The site on this bacterial heme NO-binding domain-containing protein poses a mixed chemical problem. Its helices place aliphatic side chains among acidic ones, while the adjoining loop offers mostly small side chains and exposed backbone. A binder, here a nanobody (VHH), has to cover the nonpolar surface without leaving nearby charges and hydrogen-bonding groups unpaired. All structures and binding changes described here are computational predictions, not observations.

Target sequence: MKGVIFVEFMELVESRMGLDMLDRIIGEADLPNDGAYTSVGTYDHAELVRMVTALSNATGVSTPQLILMFGEHLFTRFSVGYPALFVEAHNTFEFLERIDGVIHVEVRKLYPDAELPSLSCTRPAPGELELLYRSPRGFADLAEGLINGCIRHFGEAITVVRTNLEKEGNMHRARFQLAHANP

Starting nanobody: QVQLQESGGGLVQAGGSLRLSCTTSGFTSSFKALSWFRQAPGEEREFVGAIGVRGDKTYYADSVKGRFTISRDNAKNTFYLQMNSLKTEDTAVYYCAASRRGFYGADNESRYDYWGQGTQVTVSS

A model of the two together, with the target as the first chain:
């Protein structure tokens, strides 16, 4: 997992809950680097899970809900920090279809060693989009949060239904079915 | 007032060594991260390395890893950049910087609130 994800999470905790809360979760997570993440570094995703678990213990909010909220925040951060990635997509479906072939290619230019999930898209009907999430990491909650953030960014009324799928080897899988609420 | 002052810059032959010092003063007890950056003429400023005040963890840019070492002397409010096996590509103005934010994103210069004036390091072939 690229360090920019860790840095954004820690910045969100610091800004929303203060430096004392951030110091608490770093200590409780027992991180090998004491929270010294860099944006360009690569780290084990389990370290993020440990920080989120510590935050869950401190706040009483569930780990899945915290990761989903973080994904929503992270999309907003990417839209502000990397506006060039957004200029050619005019709606949610167009943006999501560009992720594997365009967005991830541009992300690898910034972060050459990035490990990114596979997001294959199909259009079952004109107002519908289906995404298949595949990753060695079990972070479908983060992907859902990012999708929700994308929907909010374009201001569209789209419903999201997630189905967790059986693993394929070491690959975690989830299906996201998106549909316009009032076609 | 918070002040950071670099010293120890100069001219050195390729393959040589040099030690930079950064002396800190003011409200230094609140610093969480201390770092070195460098800027060659016509280039953007680039990260060299950082040290966390809690636990003395260090992180280095790949271009200097194994050649440069950061250390602290808390009694003197000073931290150091030991530069070994210097290359002509290491020629730059070196800046020390300090942050009150947690020791994360240490390679991002926008996180540093306090900067020294810089010291010139020139590596001749």
């Amino acid at each position: 997992m690229k360090g920019v994800i860790f840095v954004e999470f820690m910045e969100l905790v610091e800004s929303r809950m203060g430096l004392d809360m951030l110091d608490r979760i770093i200590g409780e997570a027992d991180l090998p680097n004491d929270g010294a993440y860099t944006s360009v570094g690569t780290y084990d995703h389990a370290e993020l899970v440990r920080m989120v678990t510590a935050l869950s213990n401190a706040t009483g909010v569930s780990t899945p809900q915290l990761i989903l909220m973080f994904g929503e925040h992270l999309f907003t951060r990417f839209s502000v920090g990397y506006p060039a990635l957004f200029v050619e997509a005019h709606n949610t479906f167009e943006f999501l279809e560009r992720i594997d072939g365009v967005i991830h290619v541009e992300v690898r230019k910034l972060y050459p060693d990035a490990e990114l999930p596979s997001l294959s898209c199909t259009r079952p009907a004109p107002g519908e989009l289906e995404l298949l999430y595949r990753s060695p990491r079990g972070f479908a909650d983060l992907a859902e949060g990012l999708i929700n953030g994308c929907i909010r960014h374009f201001g569209e009324a789209i419903t999201v239904v997630r189905t967790n799928l059986e693993k394929e080897g070491n690959m975690h899988r989830a299906r996201f079915q998106l549909a316009h609420a009032n076609p | 007032q918070v002040q950071l002052q670099e010293s120890g810059g100069g001219l050195v032959q390729a393959g040589g060594s040099l030690r930079l010092s950064c002396t800190t003063s003011g409200f230094t007890s609140s610093f969480k991260a201390l770092s070195w950056f460098r800027q060659a003429p016509g280039e953007e400023r680039e990260f060299v390395g950082a040290i966390g005040v809690r636990g003395d963890k260090t992180y280095y840019a790949d271009s200097v890893k194994g050649r440069f070492t950061i250390s602290r002397d808390n009694a003197k409010n000073t931290f150091y950049l030991q530069m070994n096996s210097l290359k002509t590509e290491d020629t730059a103005v070196y800046y020390c910087a300090a942050s009150r934010r947690g020791f994360y994103g240490a390679d991002n210069e926008s996180r540093y609130d306090y900067w020294g004036q810089g010291t010139q390091v020139t590596v001749s072939s």

Numbering is sequential along each chain and follows no antibody scheme. Target residues are always marked as such, and all others belong to the binder.

In the starting design, CDR3 supplies most of the interface. Y104 lies against target V7, M10, E11, E14 and L22, and R101 forms a salt bridge with target E11. F103, G105 and D107 follow the target loop from A36 to S39. In CDR2, R54 pairs with target D23, while K57 and Y59 meet target D34 and T38, respectively. Each variant is built on and compared with the baseline, the best design up to that point.

The first variant combines F31→L and K32→R in CDR1 with S99→D in CDR3. Of the original residues, only K32 reaches the target, grazing its L19. The predicted grip is loosened, and the starting design remains the baseline. The variant cannot be placed reliably, so contacts offer no explanation. An aspartate at the base of CDR3 may disturb that loop or suit the acidic site poorly, but its effect is not isolated.

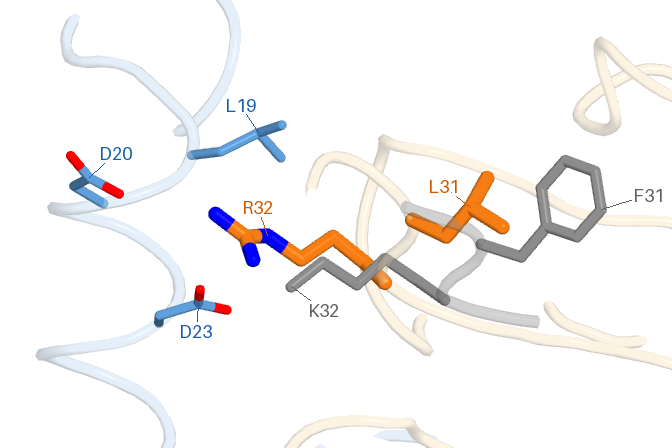
K32→R and F31→L are shown near target L19, D20 and D23, with old side chains in gray, new ones in orange and target residues in blue. Throughout, dashed lines are the polar contacts of just the one model drawn; the text counts only contacts that most of the models share.

N108→L changes a CDR3 residue that has no lasting contact with the target. Carrying it, the binder is predicted to attach more firmly, and the mutation joins the baseline. L108 rests against target S39, and neighboring D107 gains a hydrogen bond to the same serine. Leucine probably extends the covered surface and helps to seat the aspartate.

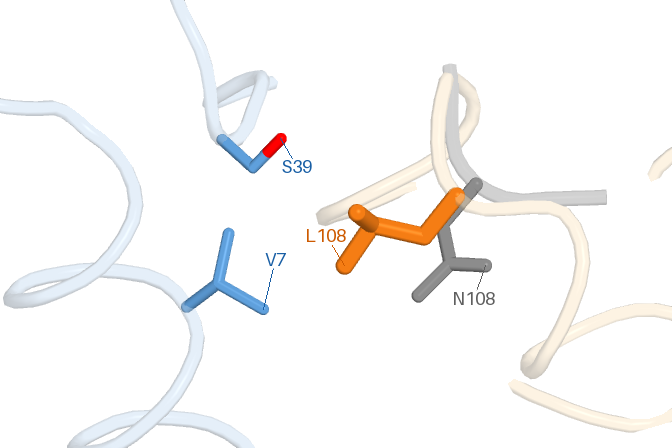
N108→L is shown with target V7 and S39.

G105→D adds a side chain to a CDR3 glycine whose backbone hydrogen-bonds to that of target Y37. Judged against the baseline, it confers essentially no change in computed binding and is not kept. D105 preserves the backbone bond, touches target V7 and hydrogen-bonds to target S39, while R54 and R111 gain salt bridges with target D34 and E11, respectively. However, D107 loses contacts with target T38 and the S39 backbone, and Y104 loses a bond to the backbone of target E11, so gains and losses appear to cancel.

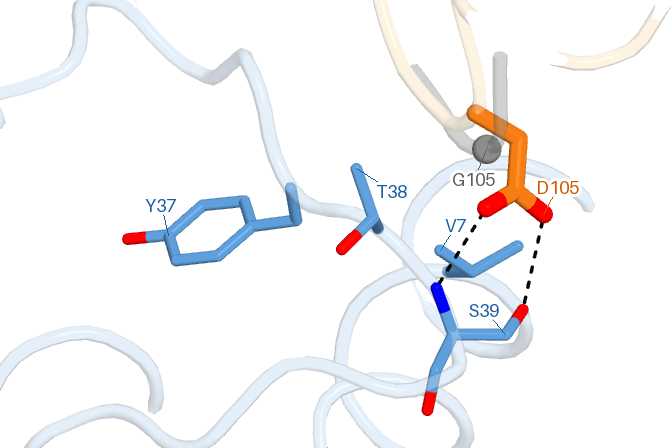
G105→D is shown with target V7, Y37, T38 and S39.

The binder is next altered by R111→Y, at a CDR3 arginine that only brushes target E11 and E14. Its modelled grip is greatly loosened, and R111 stays. No dependable bound structure emerges. The positive charge may complement these glutamates even without close contact, or the arginine may support the shape of CDR3.

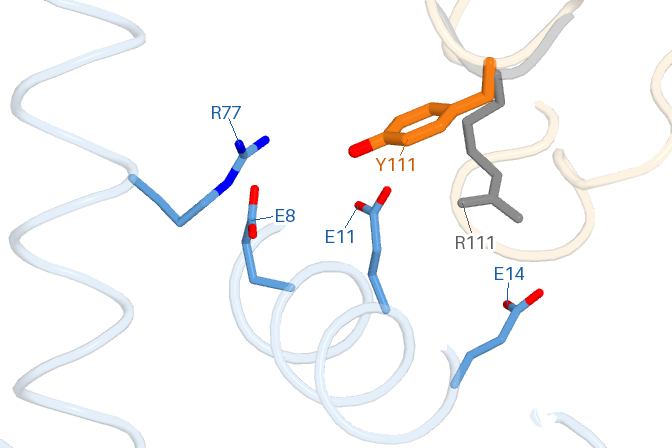
R111→Y is overlaid on the earlier design's pose, near target E8, E11, E14 and R77.

Another variant pairs K32→R with S99→T. K32 lightly touches target L19, and S99 has no regular partner on the target. With both mutations, the binder is expected to attach far more firmly, and the pair is carried forward. R32 lies against target L19 and forms a salt bridge with target D23, whereas T99 remains out of steady contact. In CDR2, Y59 shifts its packing from target T38 to A36, and K57 stops packing against target D34. Arginine plausibly suits this spot because its long chain can cover the leucine while its guanidinium reaches the carboxylate, although threonine may also help by shaping CDR3.

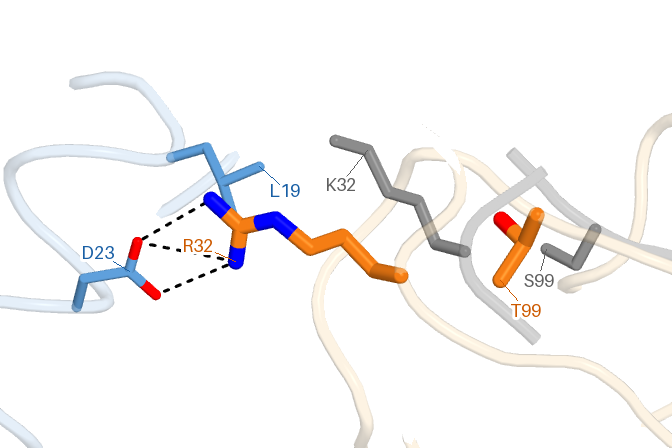
K32→R and S99→T are shown with target L19 and D23.

G55→N replaces a CDR2 glycine that makes no consistent contact. It confers no appreciable change in predicted binding, and the baseline stands. N55 just reaches target D34, probably too peripherally to matter. A salt bridge between R111 and target E14 disappears, suggesting that the value of R111 does not rest on that pairing alone.

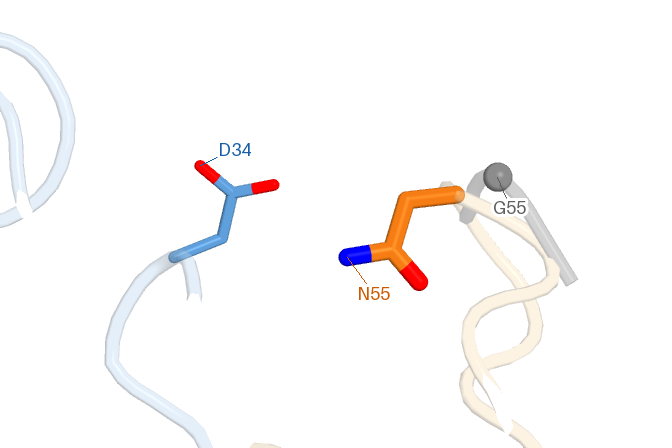
G55→N is shown with target D34.

R54→L, Y59→F and G102→I are introduced together. R54 pairs with target D23, Y59 touches target A36 and hydrogen-bonds to the backbone of target N33, and the G102 backbone in CDR3 bonds to target E14. The computed grip is much weaker, and none is kept. Those polar bonds all vanish, although F59 lies against target A36 and T38, and I102 against target L19, L22 and D23. R32 also leaves target L19, and R101 loses its hold on target E11 and E14. The isoleucine may crowd its neighbors away from the helices, but the other mutations could share the cost.

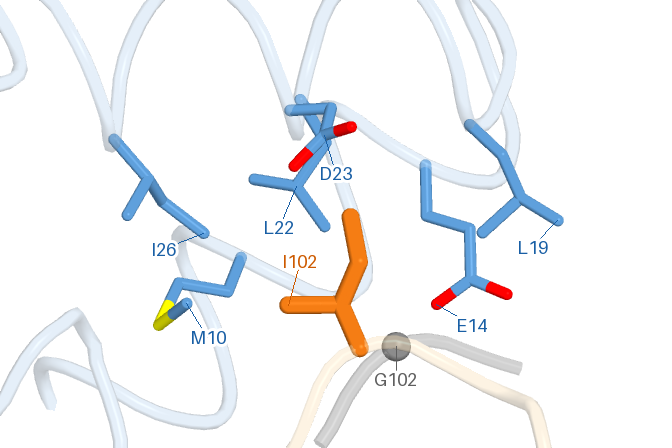
G102→I is shown with target E14, L19, L22 and D23.

G102→R, Y104→N and L108→E all fall in CDR3. G102 and Y104 hydrogen-bond to target E14, the tyrosine also covers target V7, M10, E11 and L22, and L108 meets target S39. This variant is predicted to attach far less firmly and is set aside. Its binding geometry is unresolved. Asparagine is probably too small and polar to replace the aromatic ring, although either new charge could also interfere.

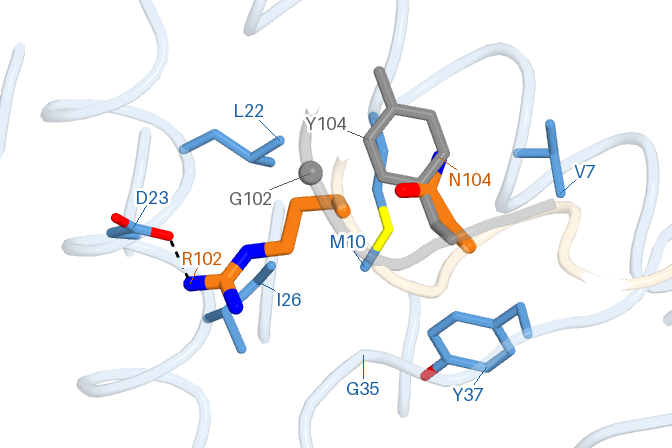
Y104→N and G102→R are shown with target V7, M10, L22, D23 and Y37.

The next variant joins F31→L and A33→G in CDR1 to A106→I in CDR3. Neither CDR1 residue engages the target steadily, and A106 only skims target Y37. Against the baseline, the set confers improved predicted binding, and all three mutations are adopted. I106 covers target A36 and T38 and makes a main-chain hydrogen bond with target Y37, while L31 and G33 stay off the interface. Y59 gains packing on target N33 and Y104 on target E14, although R101 gives up its salt bridge to target E11 and its packing on target E14. The branched isoleucine, well matched to the methyl groups of alanine and threonine, is a plausible contributor but is not tested alone. With L31 and R32 both accommodated, S99→D becomes the likeliest liability in the first variant.

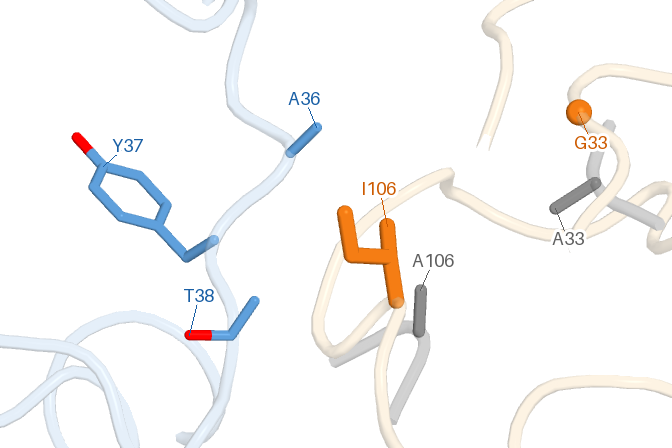
A106→I and A33→G are shown with target A36, Y37 and T38.

R54→P removes the CDR2 arginine that forms a salt bridge with target D23. The modelled grip stays about as it was, and the baseline retains R54. Proline makes no lasting contact. The lost bridge seems dispensable, perhaps because R32 already pairs with the same aspartate.

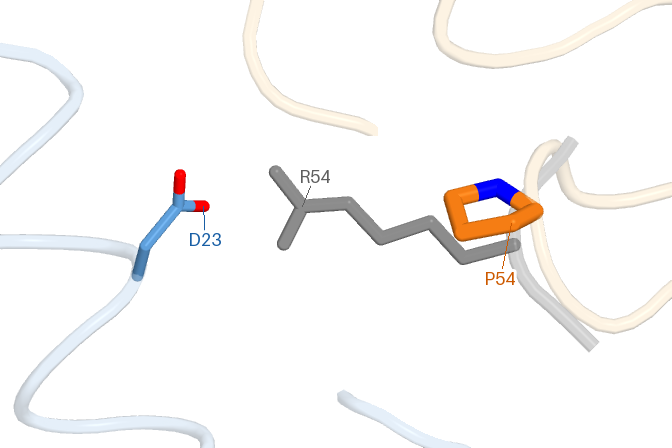
R54→P is shown with target D23.

D107→S shortens a CDR3 residue that lies against target T38 and S39 and hydrogen-bonds to both the backbone and side chain of that serine. Carrying it, the binder is expected to attach less firmly, so D107 stays. S107 retains only the contact with target T38, and L108 also parts from target S39. A hydroxyl probably lacks the reach and acceptor capacity with which the carboxylate secures this end of the interface.

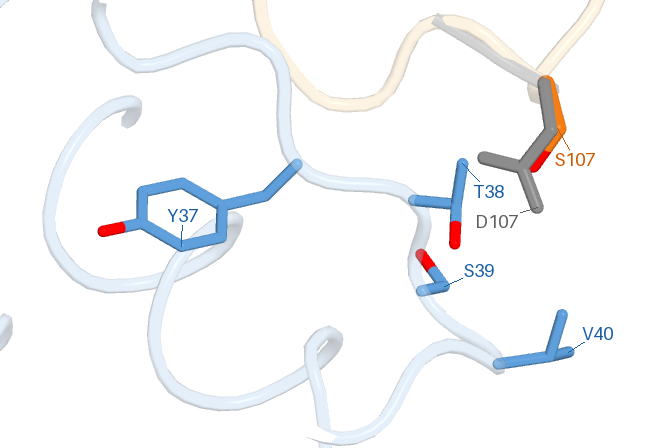
D107→S is shown with target Y37, T38, S39 and V40.

I106→K places a charge where isoleucine covers target A36 and T38 and pairs with the backbone of target Y37. It confers greatly diminished binding in the prediction and is rejected. K106 still touches target T38 and bonds to the backbone of target A36, but the pairing with target Y37 is gone. K57, Y59 and F103 lose contacts with target P32, N33 and A36, respectively, although R111 gains a salt bridge with target E11. Despite the acidity of the wider site, this patch appears to prefer a nonpolar side chain to a flexible cation.

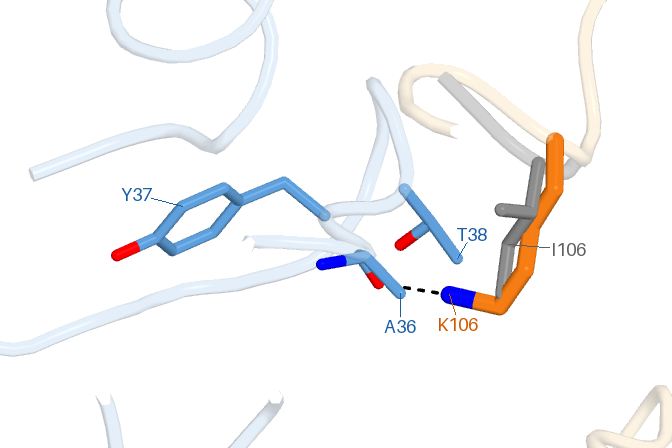
I106→K is shown with target A36, Y37 and T38.

The binder is then altered by R54→K and E109→P. R54 pairs with target D23, while E109 in CDR3 has no persistent contact. The predicted grip is essentially unchanged, and neither mutation is retained. Neither new residue holds a target contact, which again suggests that the R54 salt bridge adds little in this background.

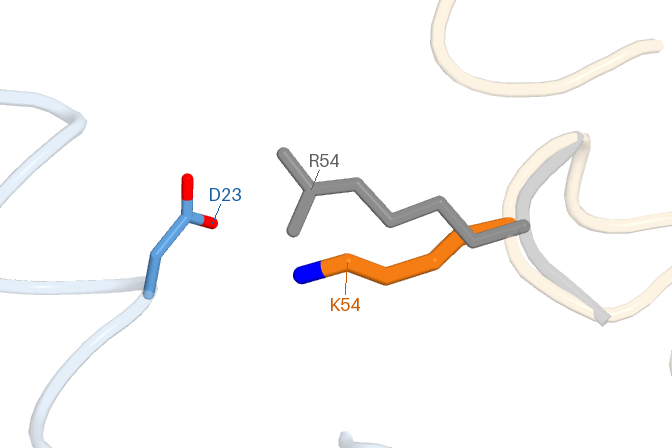
R54→K is shown with target D23.

R101→Y and G105→L change an arginine at the fringe of target E14 and L19 and the glycine that pairs with the backbone of target Y37. So modified, the binder is computed to attach far less firmly, and the baseline is unchanged. There is no trustworthy bound arrangement to interpret. Since aspartate is tolerated at position 105 in an earlier baseline, glycine is not strictly required. Leucine may add bulk without compensating hydrogen bonds, or the loss of the R101 charge may matter.

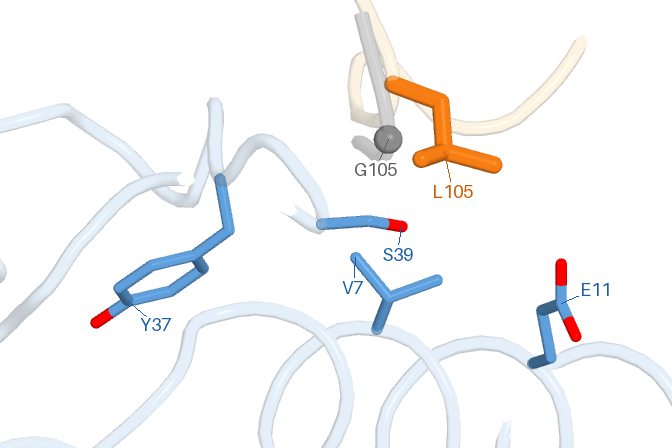
G105→L is shown with target V7, E11, Y37 and S39.

Y59→F, G105→W and D107→L all face the target loop, where Y59 meets target N33 and A36, G105 bonds to target Y37, and D107 holds target T38 and S39. Together they confer sharply diminished predicted binding and are discarded. The binder shifts position, with W105 against the target helix from V7 to E14, L107 along target A36 to T38, and F59 on target A36. R101 gains salt bridges to target E11 and E14, and Y104 bonds to target D23. However, hydrogen bonds to target P32, N33, Y37 and S39 are lost, as is the hold of R32 on target L19 and D23. The new contacts apparently cannot replace the original polar network.

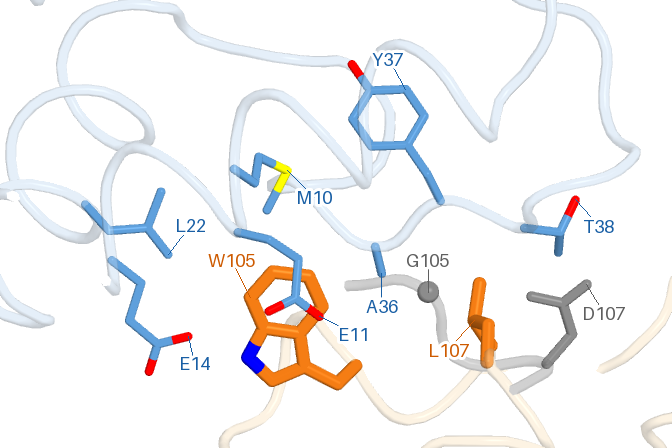
D107→L and G105→W are shown with target M10, E11, E14, A36, Y37 and T38.

I106→A and S110→E respectively trim the side chain covering target A36 and T38 and add a charge at a CDR3 position without stable contact. The modelled grip is greatly loosened, and both are dropped. A106 keeps the backbone bond to target Y37 but loses the packing, and E110 finds no partner. This supports a role for the isoleucine side chain itself, although an extra negative charge near an acidic target may also contribute.

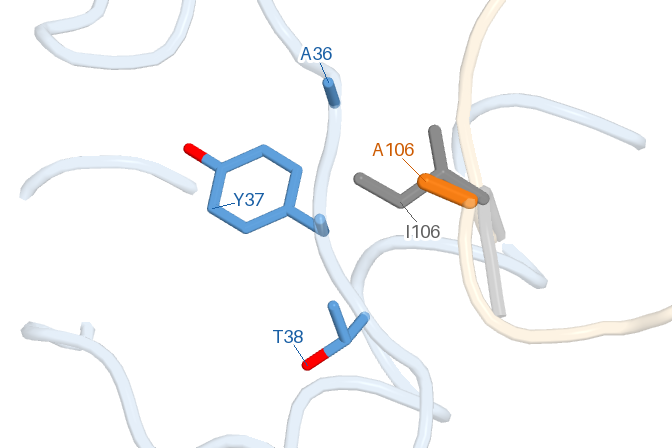
I106→A is shown with target A36, Y37 and T38.

R32→W, R101→H and Y104→K alter residues facing the helices. R32 engages target L19 and D23, R101 grazes target E14 and L19, and Y104 covers the patch around target M10 while bonding to target E14. Carrying these mutations, the binder is predicted to attach much less firmly, and they are not adopted. Its placement is too uncertain to assign contacts. Removing the R32 salt bridge and putting lysine on a partly nonpolar surface are both plausible causes.

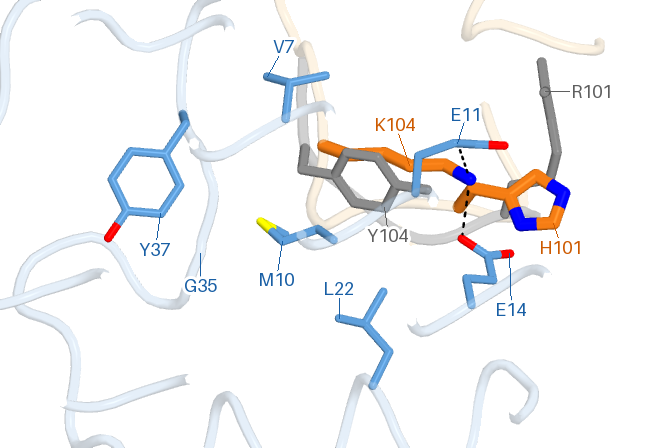
Y104→K and R101→H are shown with target V7, M10, E11, E14 and L22.

R100→L, R101→K and D107→G are combined in CDR3. Both arginines lightly touch target L19, R101 also brushes target E14, and D107 engages target T38 and S39. Judged against the baseline, the set confers far weaker computed binding and is not kept. L100 and K101 preserve the marginal contacts, but G107 no longer engages the target. Loss of the aspartate is the likeliest cause, consistent with D107→S, although the arginine replacements may add to it.

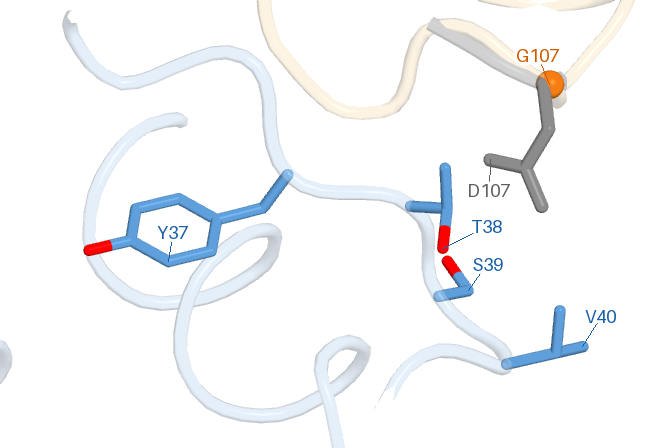
D107→G is shown with target Y37, T38, S39 and V40.

The best design overall carries F31→L, K32→R, A33→G, S99→T, A106→I and N108→L. It is predicted to bind far better than the starting nanobody, and its interface is modelled with confidence.

Final nanobody: QVQLQESGGGLVQAGGSLRLSCTTSGFTSSLRGLSWFRQAPGEEREFVGAIGVRGDKTYYADSVKGRFTISRDNAKNTFYLQMNSLKTEDTAVYYCAATRRGFYGIDLESRYDYWGQGTQVTVSS

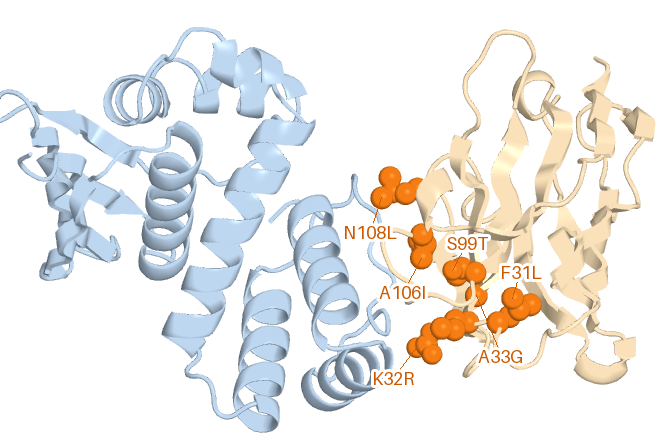
The whole final complex is shown with the target in pale blue, the binder in pale orange and the side chains that differ from the start as orange spheres.

The predictions favor a binder whose CDR3 spans both parts of the site. On the helical side, they favor tyrosine at 104, with its ring over target V7, M10 and L22 and a hydrogen bond to target E14, although its replacements appear only in combinations. They also favor arginine at 111 near the target glutamates, and arginine at 32, introduced alongside T99, against target L19 and D23. Along the target loop, the preferred arrangement is backbone pairing from positions 105 and 106 to target Y37, a branched nonpolar side chain at 106 over target A36 and T38, and aspartate at 107 with leucine at 108 around target S39. Positions 54, 55 and 109 tolerate the substitutions tried. The predictions disfavor lysine at 106, tyrosine at 111 and loss of the carboxylate at 107. Less certainly, because the evidence comes from combined mutations, they disfavor bulky residues at 102, large hydrophobic residues at 105 and added acids at 99 or 110.